# Tuning a nanobody against GlcG, swap by swap

The target is GlcG, a protein from Gammaproteobacteria, and the sequence used here may be just one domain of it.

Target sequence: MSELTLEQANKLISKTLQTAREKEMPPIAVAVLDTGAHLKAFQREDGVSFMRVHIAQAKAWGALGMATDSSAIADRYAQDDLQRGFVNALNAMTGGQLIPLPGGVLVRNSDGLVIGAVGAAGGLSNEDEECVFAAIESLGLHR

Starting binder, a 113-residue nanobody: DVQLQASGGGSVQAGGSLRLSCVASQNLDDFHRMGWYRQVPGSQRERVALIYNDYINYAGSVEGRFTISRDNAKNSIYLQMNNLKPEDSAVYYCRAKTSNTYWGQGTQVTVSS

Modelled complex:
């Protein structure tokens, strides 16, 4: 399987939201992108700010574009002035489509191939990411 | 470890008010998630009110009647309970969460018809 199905994308979103409710997080937005970084599925909980719609998508988009989870992009951003400048330049080059914070996660099949990405935004960014991790694991997909 | 001291419970007639207080042993600035829960004997603890940074959430059964607030200068959170009903009778617990979860001692609220 080389791409997430719509059914898988919807289940990833549902589980991410369920985990966020179990963690008592604020409302979140969850986006699933395909390997071409096109939006496959999206949901937001009532009360989430409109900005988090964009942040969730950007976290997943950046993960696909950099071929790594957005938490690793955040680590690079925090590493030193050269890396911070690099990430800022990438963001400018791509038209503001990168958010270097946890919560964007690559989804892989059992062969290790990337089949899409999930992005979440609304709580603390590490907790956004934990919800996505739980969803991927619950479907038997891989990180 | 964080210690939480809940107080302000008591007995009140239906329609009355109570104010619960919860004092923390440490500065609350680092606690992103705080709240009040309640439990009747034989049931699970249920969420009453939650603060997560700037976000506040209430259980539907108390919305409009209860107000949670935080005063970081006093290391305290509060629950103002108005228009109390007999079904609000329970032990109320305050909770604070970082990487770990901390519970206060319960304070009994009893609302008589």
């Amino acid at each position: 399987m080389s791409e997430l199905t719509l059914e898988q994308a919807n289940k990833l979103i549902s589980k991410t939201l369920q985990t966020a409710r179990e963690k008592e997080m604020p409302p979140i937005a969850v986006a699933v992108l395909d390997t071409g970084a096109h939006l496959k599925a999206f949901q937001r909980e009532d009360g989430v700010s409109f900005m988090r719609v964009h942040i969730a998508q950007a976290k997943a988009w950046g993960a696909l574009g950099m071929a790594t989870d957005s938490s690793a992009i955040a680590d690079r951003y925090a590493q030193d002035d050269l890396q911070r400048g690099f990430v800022n330049a990438l963001n400018a080059m791509t038209g503001g489509q990168l958010i270097p914070l946890p919560g964007g996660v690559l989804v892989r099949n059992s062969d290790g191939l990337v089949i899409g990405a999930v992005g979440a935004a609304g709580g603390l960014s590490n907790e956004d990411e934990e919800c996505v991790f739980a969803a991927i694991e619950s479907l038997g997909l891989h990180r | 470890d964080v210690q939480l001291q809940a107080s302000g419970g008591g007995s009140v007639q239906a329609g009355g008010s109570l104010r619960l207080s919860c004092v923390a042993s440490q500065n609350l600035d680092d606690f992103h998630r705080m709240g009040w829960y309640r439990q009747v004997p034989g049931s699970q603890r249920e969420r009453v009110a939650l603060i997560y940074n700037d976000y506040i959430n209430y259980a539907g059964s108390v919305e409009g009647r209860f107000t949670i607030s935080r005063d970081n200068a006093k290391n305290s959170i509060y629950l103002q309970m108005n228009n109390l009903k007999p079904e609000d009778s329970a032990v109320y617990y305050c909770r604070a969460k970082t990487s770990n979860t901390y519970w206060g001692q319960g304070t009994q609220v009893t609302v008589s018809s």

The site on GlcG brings together two helix residues, Lys23 and Glu127, with the loop residues Glu24, Met25, Pro26, Pro27, Gly123 and Leu124. Numbering runs sequentially along each chain and follows no antibody scheme.

All structures and binding effects here are computed, and none comes from a lab measurement. Every swap is in the nanobody, and each variant is compared with the best design so far, called the parent sequence.

## His32→Thr

His32 sits in CDR1, the first binding loop. The starting nanobody has no reliable docked position, so we can't say what it touches.

His32→Thr is expected to improve binding. Thr32 makes no consistent contact with GlcG at this stage, so contacts don't explain the gain. This variant becomes the parent sequence.

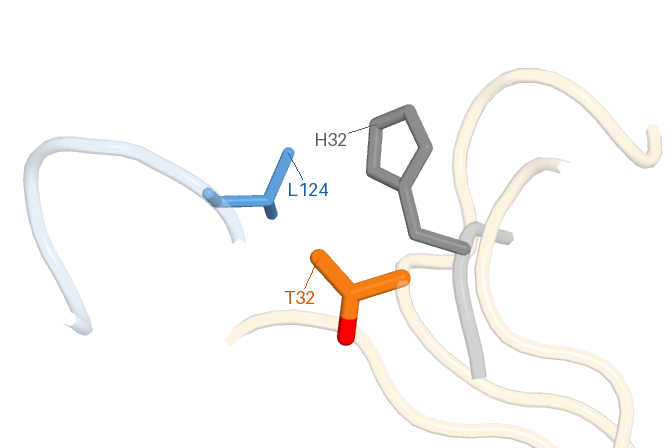
His32→Thr near the target's Leu124, with the old side chain in gray, the new one in orange and target residues in blue. Dashes in these pictures mark polar contacts in a single prediction; only those that persist from model to model count as bonds in the text.

## Met34→Leu

Met34, also in CDR1, has no regular contact with the target.

Relative to the parent sequence, Met34→Leu seems to favor complex formation in the prediction. Leu34 stays off the interface too, but the nanobody's framework residue Arg47 gains a salt bridge to the target's Glu24. Position 34 usually faces a nanobody's core, so the benefit may be indirect. The swap is carried forward.

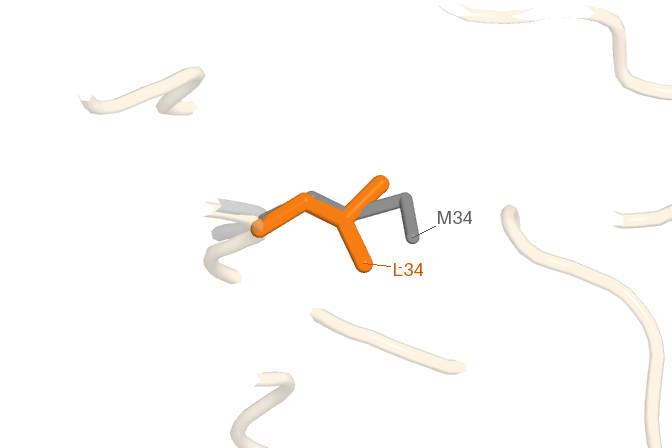
Met34→Leu, with no target residue near enough to draw.

## Arg33→Asp/Tyr52→Leu

Arg33 in CDR1 hydrogen-bonds to the backbone of GlcG's Lys23 and forms a salt bridge with Glu127. Tyr52 in CDR2 nestles against the target's Met25, Pro26, Gly123, Leu124 and Glu127, hydrogen-bonding to Glu127 and the Leu124 backbone.

With these swaps, the modelled complex weakens sharply and loses its defined arrangement. A reversed charge and a lost aromatic ring are both plausible causes, and this pair can't separate them. Neither is kept.

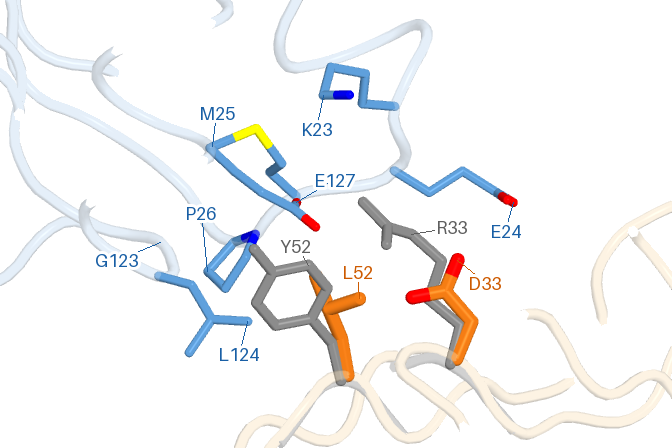
Arg33→Asp/Tyr52→Leu laid onto the parent's pose, with target residues including Lys23, Leu124 and Glu127.

## Tyr55→Ile/Arg95→Tyr

Tyr55 in CDR2 rests on the target's Pro26 and Pro27, while Arg95 in CDR3 forms a salt bridge with its Glu24.

This variant is predicted to perform far worse against GlcG than the parent sequence, and it can't be placed with confidence. Losing the ring over the prolines, the positive charge or both could be responsible. The parent stands.

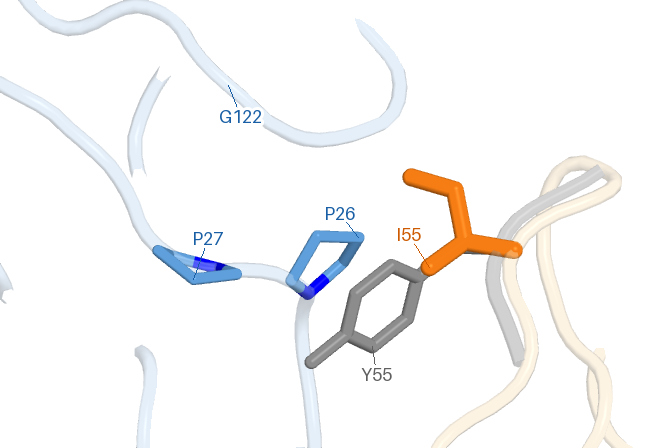
Tyr55→Ile laid onto the parent's pose, beside the target's Pro26, Pro27 and Gly122.

## Arg33→Glu

This swap changes only Arg33, the partner of GlcG's Glu127 and Lys23 backbone.

Predicted affinity is severely compromised, and no dependable pose remains. Like aspartate, glutamate would put a negative charge near the target's Glu127 and can't donate the backbone hydrogen bond, which probably explains the loss. Arg33 stays.

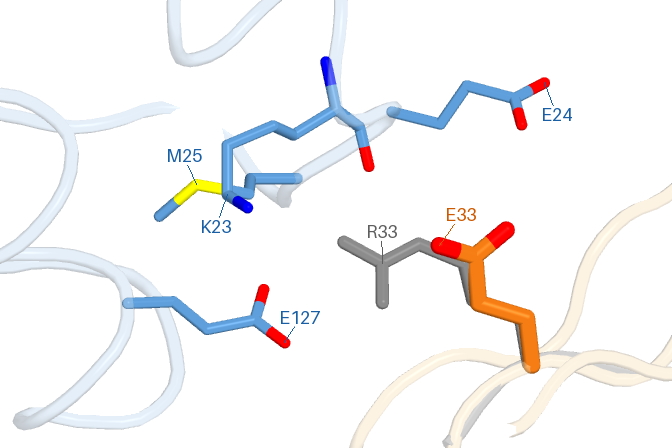
Arg33→Glu laid onto the parent's pose, with the target's Lys23, Glu24, Met25 and Glu127.

## Arg95→Leu

Here the nanobody's Arg95, salt-bridged to the target's Glu24, changes alone.

The computed effect on binding is a reduction. Leu95 makes no lasting contact with GlcG, presumably because a shorter, greasy side chain has nothing to offer a carboxylate. The swap is dropped.

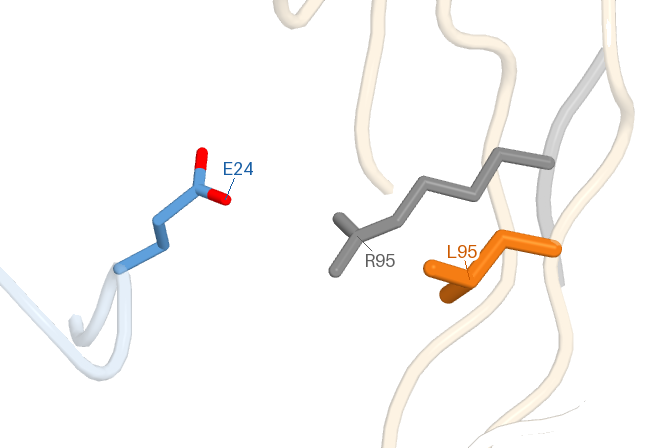
Arg95→Leu near the target's Glu24.

## Tyr52→Ile

The nanobody's Tyr52 spans both target loops and hydrogen-bonds to Glu127 and the backbone of Leu124.

Tyr52→Ile is expected to weaken binding greatly, and the docking becomes uncertain. Isoleucine is hydrophobic but, like leucine, lacks the flat ring and the hydroxyl. Greasiness alone appears insufficient here, so Tyr52 remains.

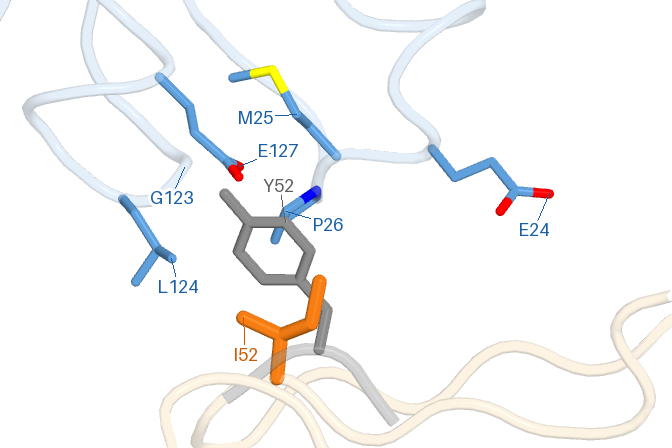
Tyr52→Ile among target residues including Met25, Pro26, Leu124 and Glu127.

## Tyr52→Lys/Arg95→Asn

This variant replaces both Tyr52, which lies between GlcG's loops and reaches Glu127, and Arg95, which pairs with GlcG's Glu24.

Relative to the parent sequence, the pair seems to strongly disfavor the modelled complex, leaving no trustworthy pose. Lysine could in principle pair with the target's Glu127, but it can't mimic a ring, and asparagine has no charge for Glu24. Either could contribute, and both are discarded.

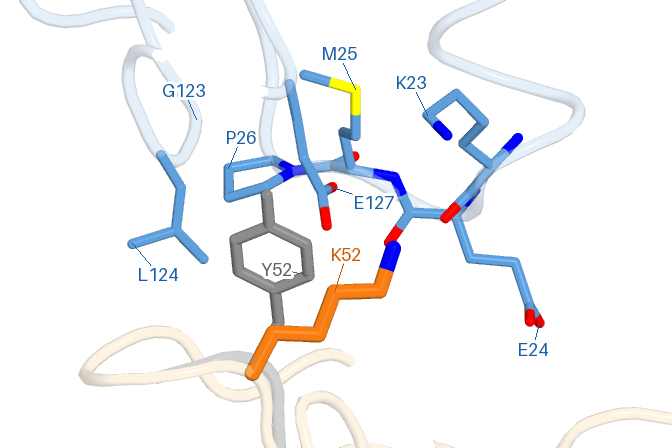
Tyr52→Lys laid onto the parent's pose, with target residues including Met25, Pro26, Leu124 and Glu127.

## Tyr55→Met

The ring of the nanobody's Tyr55 covers the target's Pro26 and Pro27.

Owing to Tyr55→Met, the predicted complex weakens. Met55 still touches Pro26 but loses Pro27. Aromatic faces stack well against proline rings, and a slim, flexible chain probably covers them less well. The parent is unchanged.

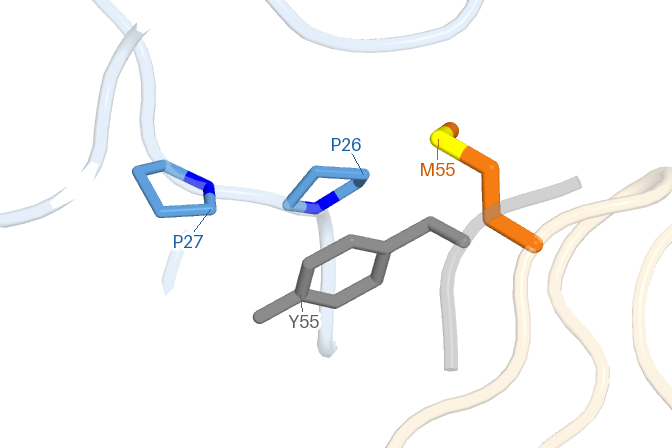
Tyr55→Met beside the target's Pro26 and Pro27.

## Leu50→Arg

Leu50 in CDR2 only grazes the target's Glu24.

This variant performs far worse than the parent sequence in the prediction, with no settled binding position. An arginine near a glutamate sounds attractive, but the nanobody's Arg47 and Arg95 already engage Glu24. Another bulky cation may crowd or repel them. Leu50 is retained.

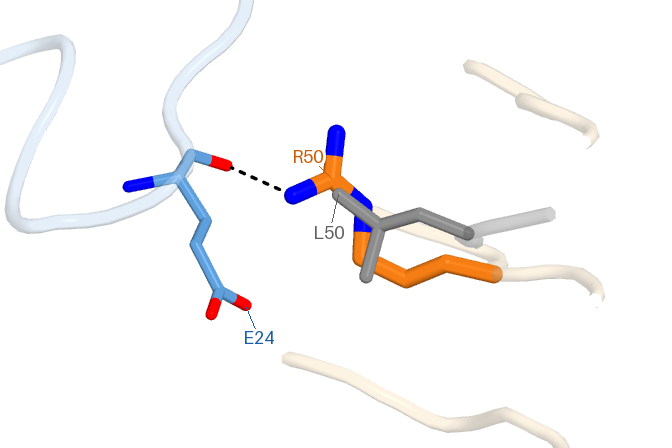
Leu50→Arg near the target's Glu24.

## Arg95→Ser

The swap again falls on Arg95, the CDR3 partner of GlcG's Glu24.

Computed affinity is compromised, and Ser95 has no persistent target contact. Small and polar falls short just as hydrophobic does, suggesting that arginine's charge and reach are what count. Arg95 stays.

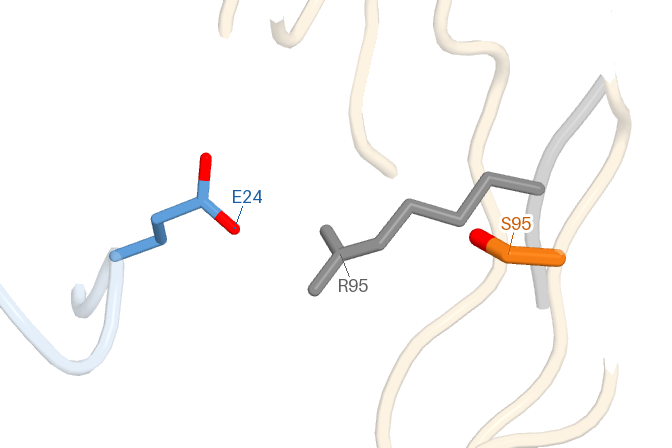
Arg95→Ser near the target's Glu24.

## Asn53→Gly/Lys97→Arg

Asn53 in CDR2 leans against the target's Leu124. Lys97 in CDR3 has no stable contact.

The pair's predicted effect on binding is a reduction. Gly53 lets go of Leu124, while Arg97 gains a salt bridge to GlcG's Glu24 and a hydrogen bond to its Glu22 backbone. Meanwhile, the nanobody's Arg33 presses against the target's Lys23, bringing positive charges together. That repulsion may outweigh the new bonds, though this variant can't assign blame to either swap. Neither goes forward.

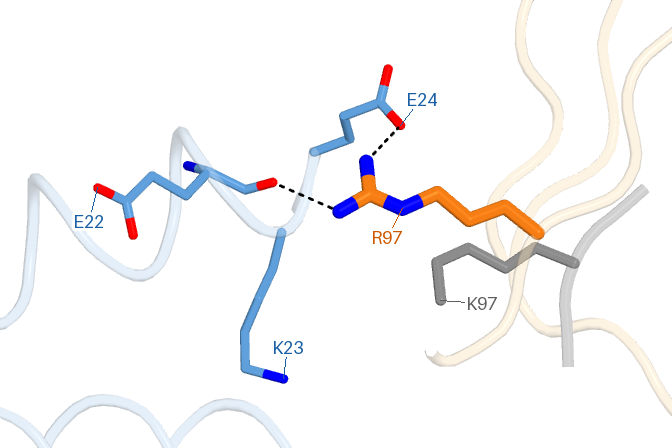
Lys97→Arg with the target's Glu22, Lys23 and Glu24.

## Tyr52→Asn/Asn53→Phe

These CDR2 neighbors both touch GlcG's Leu124, and Tyr52 also reaches Met25, Pro26, Gly123 and Glu127.

The pair is expected to weaken binding drastically, and no convincing pose emerges. A ring at 53 apparently doesn't make up for losing the one at 52. Every variant lacking Tyr52 fares this poorly, so we learn little about Phe53 itself. The parent stands.

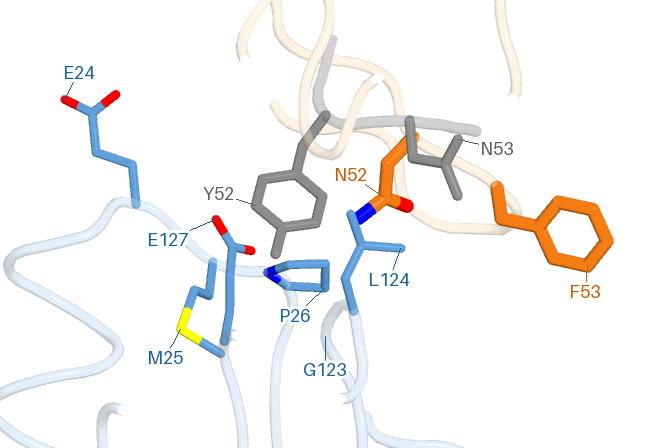
Tyr52→Asn/Asn53→Phe with target residues including Met25, Pro26, Leu124 and Glu127.

## Tyr55→Trp/Thr98→Asp

Tyr55 lies over the target's Pro26 and Pro27, while Thr98 in CDR3 makes no regular contact.

Compared with the parent sequence, the pair seems to favor the predicted complex. Trp55 keeps both prolines and extends to GlcG's Met25, while Asp98 stays off the interface. A broader aromatic face is a plausible explanation, but neither swap is tested alone. Both enter the parent sequence.

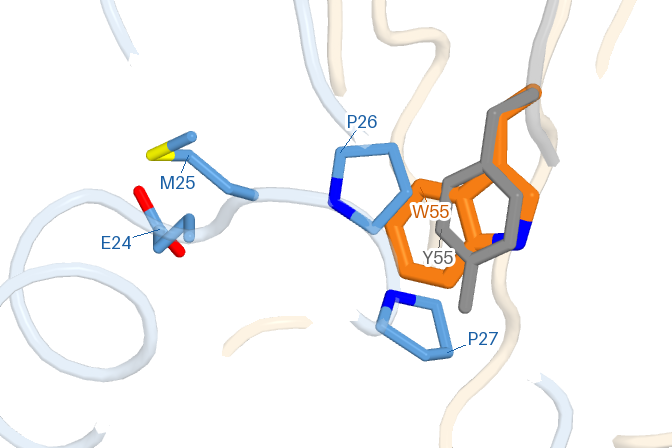
Tyr55→Trp beside the target's Glu24, Met25, Pro26 and Pro27.

## Asn53→Gly

Asn53, which touches the target's Leu124, now changes on its own.

With Asn53→Gly, the modelled complex holds about as well as before. Gly53 loses Leu124, while the nanobody's Leu50 settles against GlcG's Glu24. The asparagine contact looks dispensable, which hints that Lys97→Arg drove the earlier pair's loss, although the parent has changed since. With no clear gain, Asn53 stays.

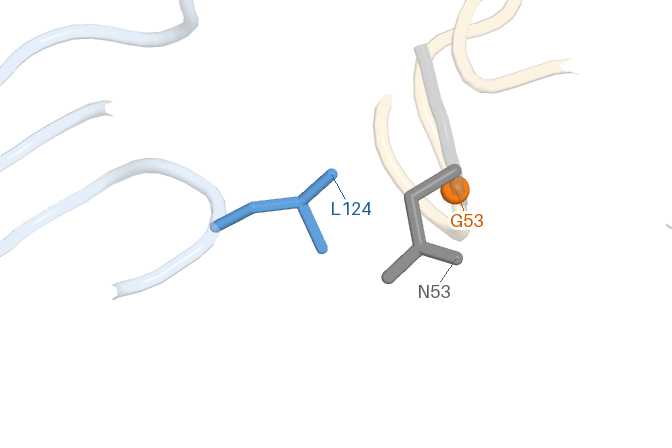
Asn53→Gly near the target's Leu124.

## The resulting nanobody

The best design carries His32→Thr/Met34→Leu/Tyr55→Trp/Thr98→Asp. It is predicted to bind far better than the starting nanobody, with moderate confidence in the interface.

Final sequence: DVQLQASGGGSVQAGGSLRLSCVASQNLDDFTRLGWYRQVPGSQRERVALIYNDWINYAGSVEGRFTISRDNAKNSIYLQMNNLKPEDSAVYYCRAKDSNTYWGQGTQVTVSS

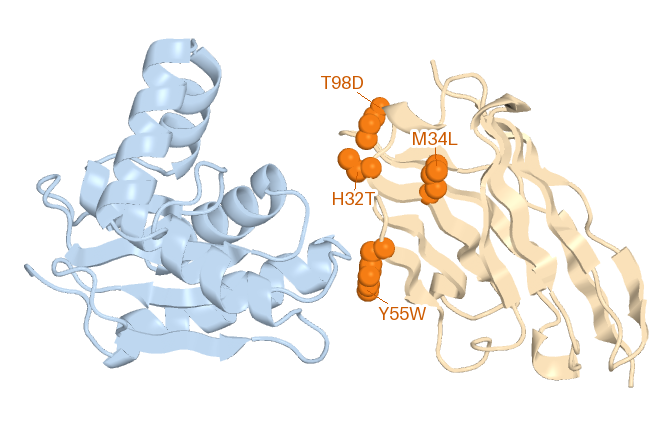
The whole final complex, with GlcG in pale blue, the nanobody in pale orange and side chains that differ from the start as orange spheres.

## What GlcG wants from a binder

The predictions favor aromatic rings against the target's loops. At nanobody position 52 they favor tyrosine, which combines broad packing with hydrogen bonds to GlcG's Glu127 and Leu124 backbone. Position 55 suits a wide ring over the target's Met25, Pro26 and Pro27, with tryptophan in the best design.

They also favor well-placed positive charges: Arg33 for the target's Glu127 and Lys23 backbone, and Arg95 for its Glu24. In the final model, the framework's Arg47 adds a salt bridge and Tyr37 a hydrogen bond to that same Glu24. The nanobody's Thr32 and Asn53 both touch GlcG's Leu124, though Asn53 appears optional, and Leu34 seems to help from outside the interface.

The predictions argue against acids at 33, uncharged replacements at 95 and giving up the rings at 52 or 55. More positive charge is no sure gain either: arginine at 50 is strongly disfavored, and arginine at 97 is suspect despite its new bonds.